Biochemist: The target is an OmpA family protein from Pseudoxanthomonas, possibly a single domain of it: MAAADVVDGRSARILFDSGSAVVPADTSARLSGVLGTLSADPGKRVRVSGFHDASGDAAANEALAKQRAEAIQQWLVVNGVAADRITLDKPAQTTGSGDADEARRVDVLVE

The starting binder is an antibody Fv: VH: QVQLQESGPGLVKPSQTLSLTCSFSGFSLTNLMYGLGWIRQPSGKGLEWLAYISALDIKLYNPSLKSRLTISKDTSKNQVSLKITSVTAADTAVYFCARQDMYAYSYWGQGTLVTVSS VL: DIQMTQSTSSLSASVGDRVTITCRASQRIDKHLAWYQQKPGKAVKLLIYYASNLQSGVPSRFSGSGSGTDYTLTISSLQQEDFATYFCQQTSSGSWTFGQGTKLEIK

Folding the sequences together gives this model.
């Protein structure tokens, strides 16, 4: 259900396994709309924000959130999005909203 | 172990089409974290980026050469090909293929020399 | 396209010297820069990615620094095997253009 609810040209949510920054297998499907939007309009940029669930050590979790965002940034670059179009956002709170499953994520927003 | 090897004709006459193949092993272009590029170097000169192809078939070309370049892949054969049309002596160079990992081309082939001569 | 300038085309130094090679981009590339080593007749070797990250297997005497438009590659104690041509490359946007190269000759 969660994997099917983000097919949007302006935003996407990539859900990660516990303790992991490995890019999920469904990333291509979830980012297909965003890639299409960025390809159609060279003037648009994309903001990438990483999050963790509420459990565990705070410093390790902040590092994990950053690693997740960096993994998605690198995925975008390999798939043709110029690095200067990507902003890694440092959210004020890196604990994601929702259940643990929904909190472990990277949010991608076209601007 | 990642390995890349270029193959090409060695000698091409002016106005013909140059066809190059990069055969690789130790990875697959089904992995969406990789792509493959072509770079050339004329004798005694610098490196010139030519083209790039990703696992999703995103293709990028050097704008000054774009009208003459075609990149394609055959994922089942672990091959990427580059064609350059209407060659001249200026296309004489060593041609390299390389795998893009994240921020750079981290694995390169040994290169193959192509000479354009009548 | 972003143009990459290596202002020094050739440089001579002795074994043991500290060597610095510079690279300037025509616009901000914000650390999206790689350094490569090429020896005659050999495949190109990645040294540094993202301006300062050392590629696996590269000796620690190599380091990179810089930000914005200005970047440097430093070899802290030059060795005989470091005789080569060094290229920078922007990886920020477009064609991923290369600098023209700096040939390092050992006296």
């Amino acid at each position: 259900m969660a994997a099917a609810d983000v097919v949007d040209g302006r935003s996407a949510r990539i859900l990660f396994d516990s303790g992991s920054a490995v890019v999920p297998a469904d990333t291509s499907a979830r980012l297909s709309g965003v890639l299409g939007t960025l390809s159609a309009d060279p003037g648009k940029r994309v903001r990438v924000s990483g999050f963790h669930d509420a459990s565990g050590d705070a410093a390790a979790n902040e590092a994990l959130a950053k690693q997740r965002a960096e993994a998605i940034q690198q995925w975008l670059v390999v798939n043709g999005v110029a690095a200067d179009r990507i902003t890694l956002d440092k959210p004020a709170q890196t604990t994601g909203s929702g259940d643990a499953d929904e909190a472990r994520r990277v949010d991608v927003l076209v601007e | 172990q990642v390995q890349l090897q270029e193959s090409g004709p060695g000698l091409v006459k002016p106005s013909q089409t140059l066809s190059l193949t990069c055969s690789f092993s130790g990875f697959s272009l089904t992995n969406l974290m990789y792509g493959l590029g072509w770079i050339r170097q004329p004798s005694g000169k610098g490196l010139e980026w030519l083209a790039y192809i990703s696992a999703l078939d995103i293709k990028l070309y050097n704008p000054s050469l774009k009208s003459r370049l075609t990149i394609s892949k055959d994922t089942s054969k672990n091959q990427v090909s580059l064609k350059i049309t209407s060659v001249t002596a200026a296309d004489t160079a060593v041609y390299f293929c390389a795998r893009q990992d994240m921020y750079a081309y981290s694995y390169w082939g040994q290169g193959t020399l192509v000479t354009v001569s009548s | 396209d972003i143009q990459m300038t290596q202002s020094t085309s050739s440089l001579s130094a002795s074994v043991g010297d500290r060597v610095t090679i510079t690279c300037r981009a025509s616009q901000r590339i914000d650390k999206h820069l790689a350094w490569y080593q090429q020896k005659p007749g050999k495949a190109v070797k990645l040294l540094i990615y993202y301006a300062s990250n050392l590629q696996s297997g590269v000796p620690s005497r190599f380091s990179g620094s810089g930000s914005g438009t200005d970047y440097t590659l430093t070899i802290s104690s030059l060795q005989q095997e470091d005789f080569a041509t060094y290229f920078c490359q922007q990886t920020s946007s477009g064609s991923w253009t290369f600098g023209q190269g700096t040939k390092l000759e050992i006296k």

Where do they meet?

Structural biologist: At a largely helical site. VH L32, M33, Y52, L56 and I58 gather around target V23, W75, V78 and N79, while VH M102 and Y103 cover target Q74. VL H32 and S92 reach the target's A83 and D84 patch. Numbering is sequential along each chain. Nothing here is measured; all structures and effects are predicted.

Biochemist: Each round is compared with the best design so far, the template. What is the expected effect of VH M33L?

Structural biologist: It is expected to diminish binding, so the template stands. The CDR-H1 methionine rests against target V23 and W75. Shorter, branched leucine may fit them poorly, but the variant cannot be placed reliably, so its contacts are unknown.

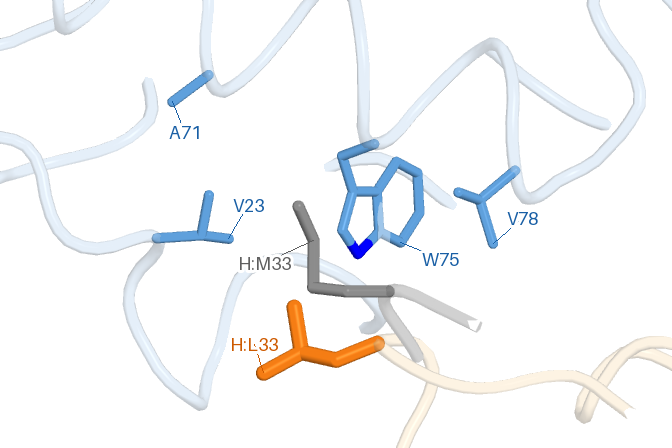
VH M33L, with the old side chain gray, the new one orange, and target V23, A71, W75 and V78 blue. Here and below, any dashes link polar atoms that lie close in one sampled model; the discussion ignores those that don't recur across predictions.

Biochemist: Is VH L32T worth pursuing?

Structural biologist: Yes, it is predicted to bind far better and becomes the template. Leucine simply lies against target W75. Threonine keeps that contact, adds a hydrogen bond to W75, and bonds through its backbone to target N79. VH Y52 also settles against target V78. A small side chain with both a methyl and a hydroxyl seems to suit tryptophan, which offers a flat face and a polar NH.

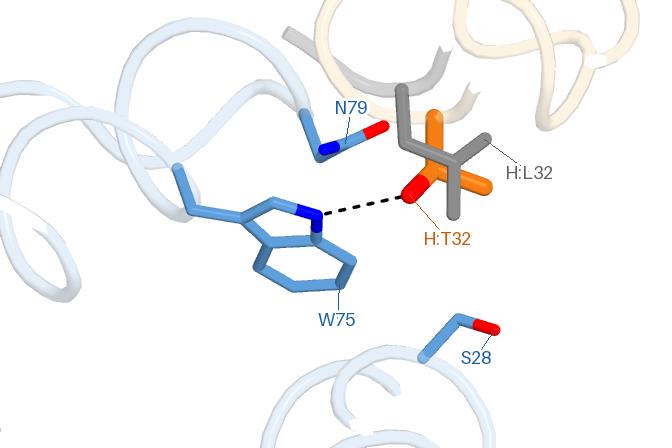
VH L32T beside target S28, W75 and N79.

Biochemist: Does VL Y50L improve complementarity?

Structural biologist: No, modelled binding is about the same, and tyrosine stays. Neither side chain at this CDR-L2 position makes lasting contact with the target.

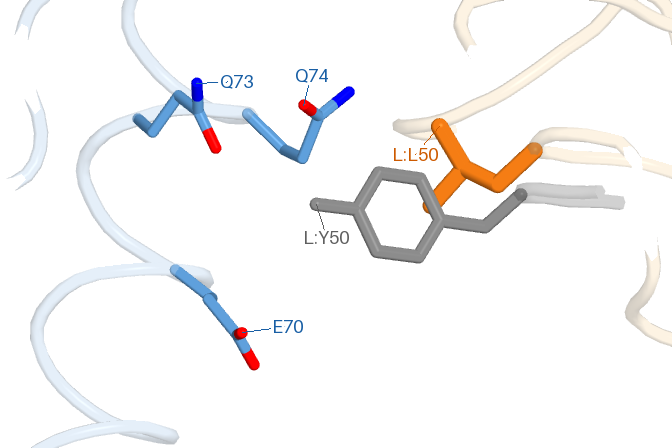
VL Y50L with target E70, Q73 and Q74.

Biochemist: Would VH T32Y raise or lower binding?

Structural biologist: Lower it, the prediction says, so threonine stays. Tyrosine still leans on target W75, but the hydrogen bonds to W75 and N79 disappear. New contacts from VH M102 to target Q73 and V77 apparently do not compensate.

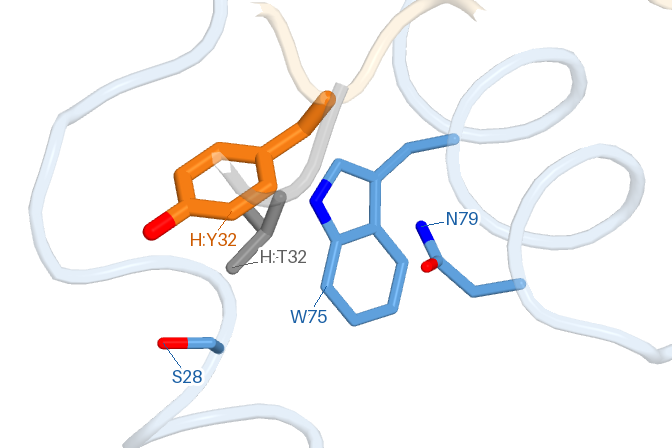
VH T32Y beside target S28, W75 and N79.

Biochemist: What should VH I58Y do to binding?

Structural biologist: It is expected to have little effect and is not kept. Isoleucine in CDR-H2 touches target N79, and tyrosine extends that to target G80. Glycine offers little surface, which may be why the extra reach earns nothing clear.

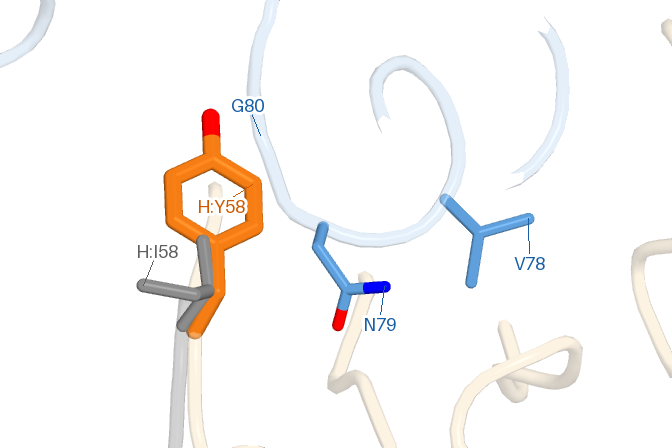
VH I58Y with target V78, N79 and G80.

Biochemist: Is the VH T32R variant worth taking further?

Structural biologist: No, it is predicted to bind far worse. The backbone bond to target N79 survives, but arginine lies against target S28, giving up both the packing and the hydrogen bond with W75. VH S54 also loses its hydrogen bond to target N79. The long, charged side chain seems unable to sit where threonine does.

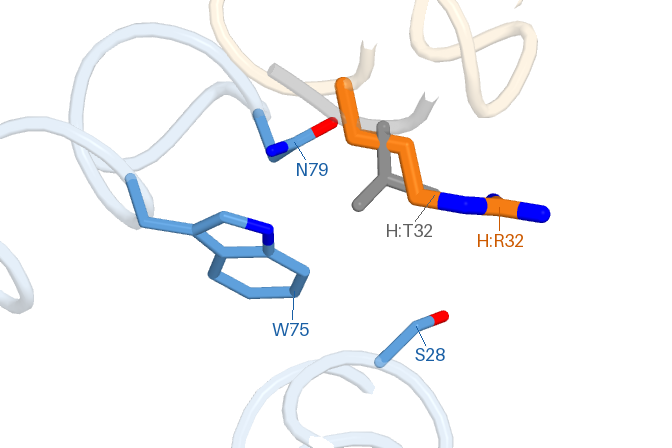
VH T32R beside target S28, W75 and N79.

Biochemist: Does VH L56D improve the fit at the interface?

Structural biologist: No, computed binding worsens sharply, and leucine stays. This CDR-H2 residue nestles against target S28, W75 and N79. Aspartate would replace hydrophobic cover with a charge that is costly to bury, though that is an inference, since the variant has no dependable pose.

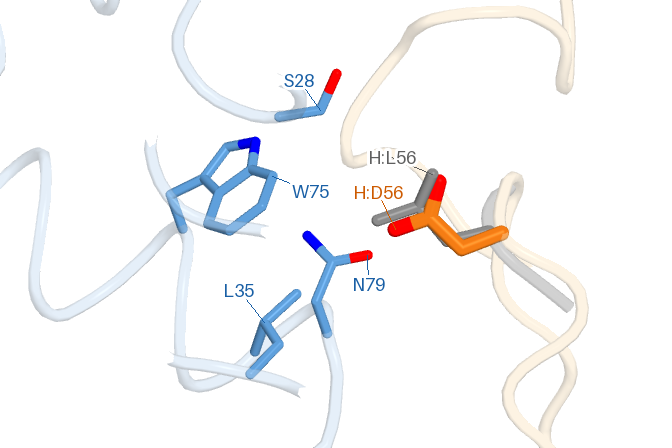
VH L56D laid onto the earlier design's pose, with target S28, L35, W75 and N79.

Biochemist: Relative to the template, would VL Y50F raise or lower binding?

Structural biologist: Neither; predicted binding hardly moves, so the template stands. With or without its hydroxyl, the ring has no steady hold on the target. VH Y52 stops packing against target V78, at no evident cost.

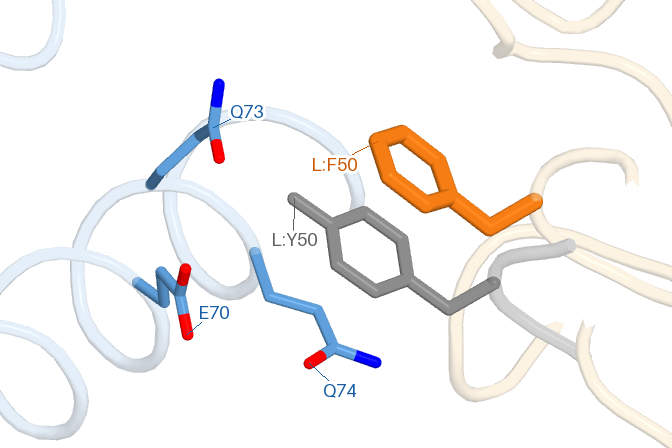
VL Y50F with target E70, Q73 and Q74.

Biochemist: What is the expected effect of VL S92Y?

Structural biologist: It is expected to enhance binding, and it joins the template. Going into this round, the CDR-L3 serine makes a backbone-to-backbone hydrogen bond with target A83. Tyrosine bonds that way with both A83 and D84 and also packs against them. VL S93 gains contact with target D84, and VL W96 with target V77. The ring probably adds surface while steadying the backbone pairing.

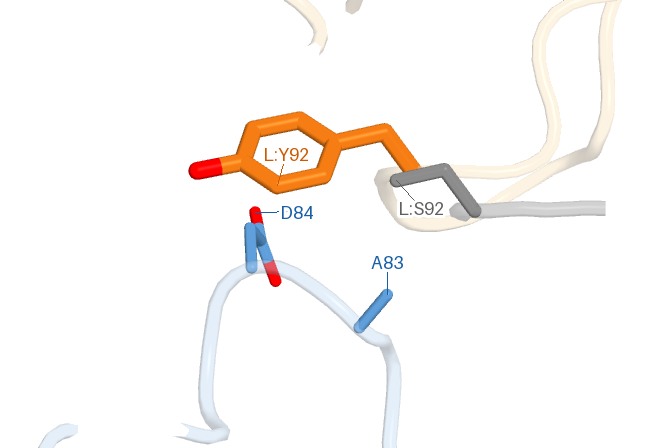
VL S92Y beside target A83 and D84.

Biochemist: Is VH I58Y worth pursuing on this new template?

Structural biologist: Not for binding, which is predicted to stay about level, so isoleucine remains. Tyrosine again adds target G80 to the N79 contact, while VH L56 loses touch with target S28.

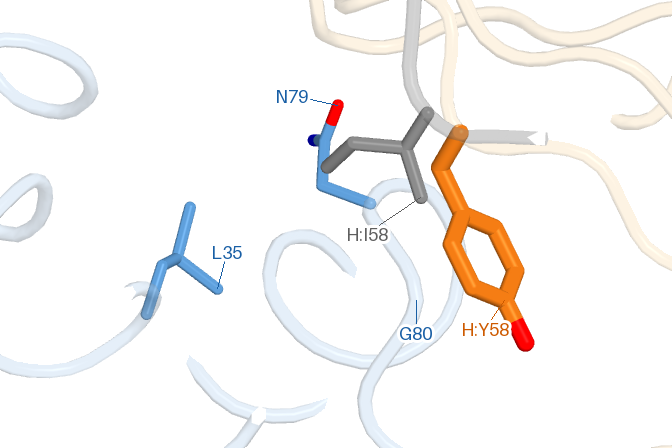
VH I58Y with target L35, N79 and G80.

Biochemist: Does VH T32L/I58L improve complementarity?

Structural biologist: No, modelled binding is far worse, and neither substitution is kept. VH L32 retains packing against target W75 and the backbone bond to N79, but loses the hydrogen bond to W75. VH L58 touches target N79 as isoleucine does, and VH Y52 loses its packing with target V78. The earlier VH L32T round points to position 32 as the likely cause, though VH I58L is not tested alone.

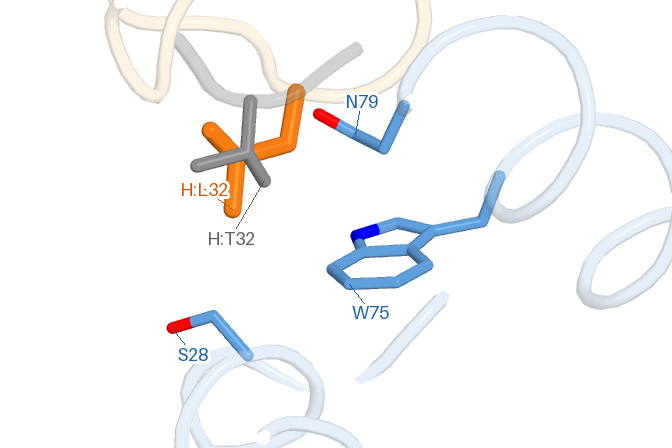
VH T32L beside target S28, W75 and N79.

Biochemist: Would VH D101S raise or lower binding?

Structural biologist: Neither, by prediction, so aspartate stays. This CDR-H3 residue only grazes target Q74, and serine makes no persistent contact, so there seems little to lose or gain.

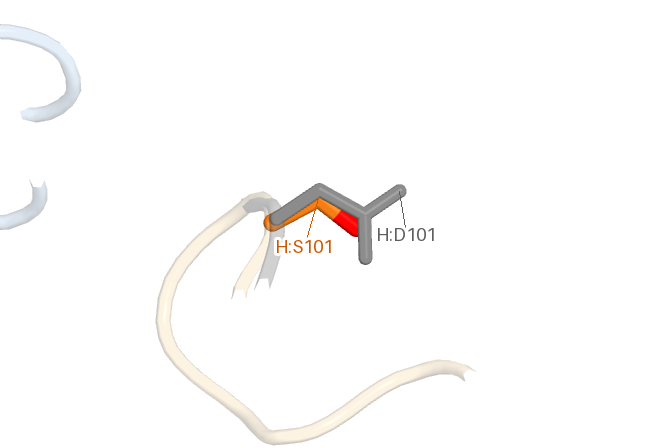
VH D101S, with no target residue near enough to be drawn.

Biochemist: What effect should VL H32F/W96K have?

Structural biologist: The pair is expected to enhance binding, and both substitutions enter the template. In CDR-L1, histidine touches target A83, whereas phenylalanine spans Q73 and A83. At VL 96, lysine gives up tryptophan's contact with target V77 and makes no steady one of its own. VH Y103 now packs against target Q73 and V77, and VH S54 against target N79, while VL S93 loses its hydrogen bond and packing with target D84. The less polar ring may fit better, or removing tryptophan may make room for VH Y103. Neither substitution can be credited alone.

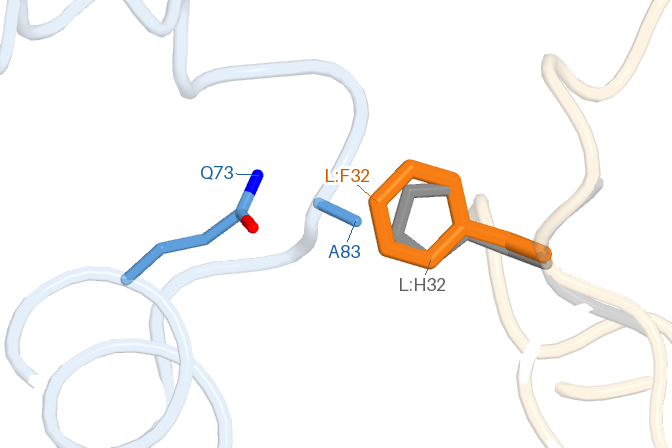
VL H32F beside target Q73 and A83.

Biochemist: Is VH Y34F/VL F32L worth pursuing?

Structural biologist: No, it is predicted to bind worse, and the template stands. Either ring at VH 34 just brushes target V78. VL L32 merely skims target Q74 and A83, where phenylalanine sits against Q73 and A83. VH M33 also loses target W75, and VH S54 loses its hydrogen bond and packing with target N79. The missing VL ring is a plausible cause, but the missing VH hydroxyl could matter too.

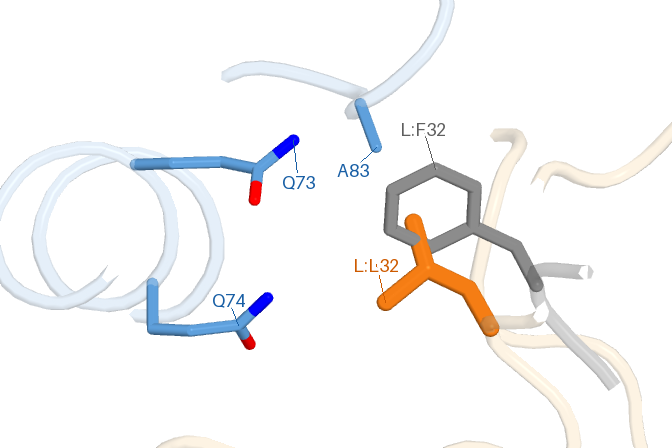
VL F32L with target Q73, Q74 and A83.

Biochemist: Does VH T32W improve complementarity?

Structural biologist: No, computed binding worsens, so threonine stays. Tryptophan reaches target V23 and W75 but forfeits the hydrogen bonds to W75 and N79. It seems to crowd out VH M33, which loses target V23 and W75. VH S54 also stops packing against target N79, although VH L60 picks up target G80.

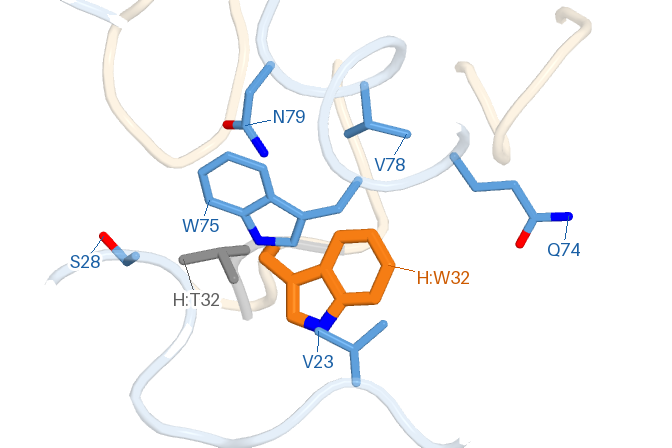
VH T32W with target V23, S28, Q74, W75, V78 and N79.

Biochemist: Which design is best overall?

Structural biologist: The one carrying VH L32T and VL H32F/S92Y/W96K. It is predicted to bind far better than the start, with a confidently modelled interface: VH: QVQLQESGPGLVKPSQTLSLTCSFSGFSLTNTMYGLGWIRQPSGKGLEWLAYISALDIKLYNPSLKSRLTISKDTSKNQVSLKITSVTAADTAVYFCARQDMYAYSYWGQGTLVTVSS VL: DIQMTQSTSSLSASVGDRVTITCRASQRIDKFLAWYQQKPGKAVKLLIYYASNLQSGVPSRFSGSGSGTDYTLTISSLQQEDFATYFCQQTYSGSKTFGQGTKLEIK

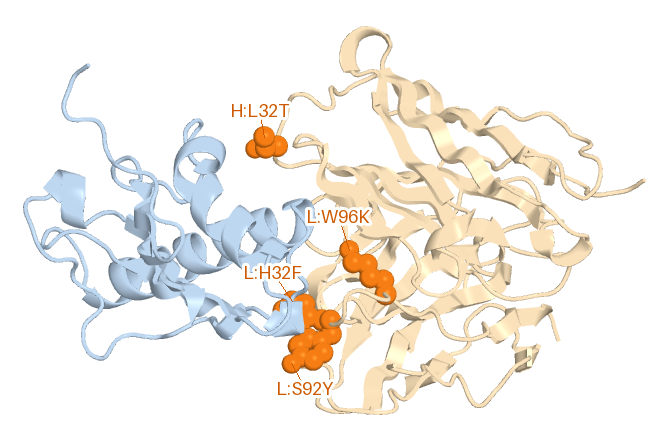
The whole final complex, with the target pale blue, the binder pale orange, and side chains that differ from the start as orange spheres.

Biochemist: What does this target want from a binder?

Structural biologist: Around target W75 and N79, the predictions favor a small hydrogen-bonding threonine at VH 32, flexible methionine at VH 33 and hydrophobic leucine at VH 56. VH Y52, S54 and Y103 add hydrogen bonds to the target's V78 backbone, N79 and Q73, respectively. Near target A83 and D84, they favor aromatic rings: tyrosine at VL 92 and probably phenylalanine at VL 32, which is seen only alongside VL K96.

The single substitutions tried at VL 50, VH 58 and VH 101 make little predicted difference. The predictions advise against leucine, aromatics or arginine at VH 32, all of which lack the hydrogen bond to target W75, and against leucine at VH 33 or aspartate at VH 56.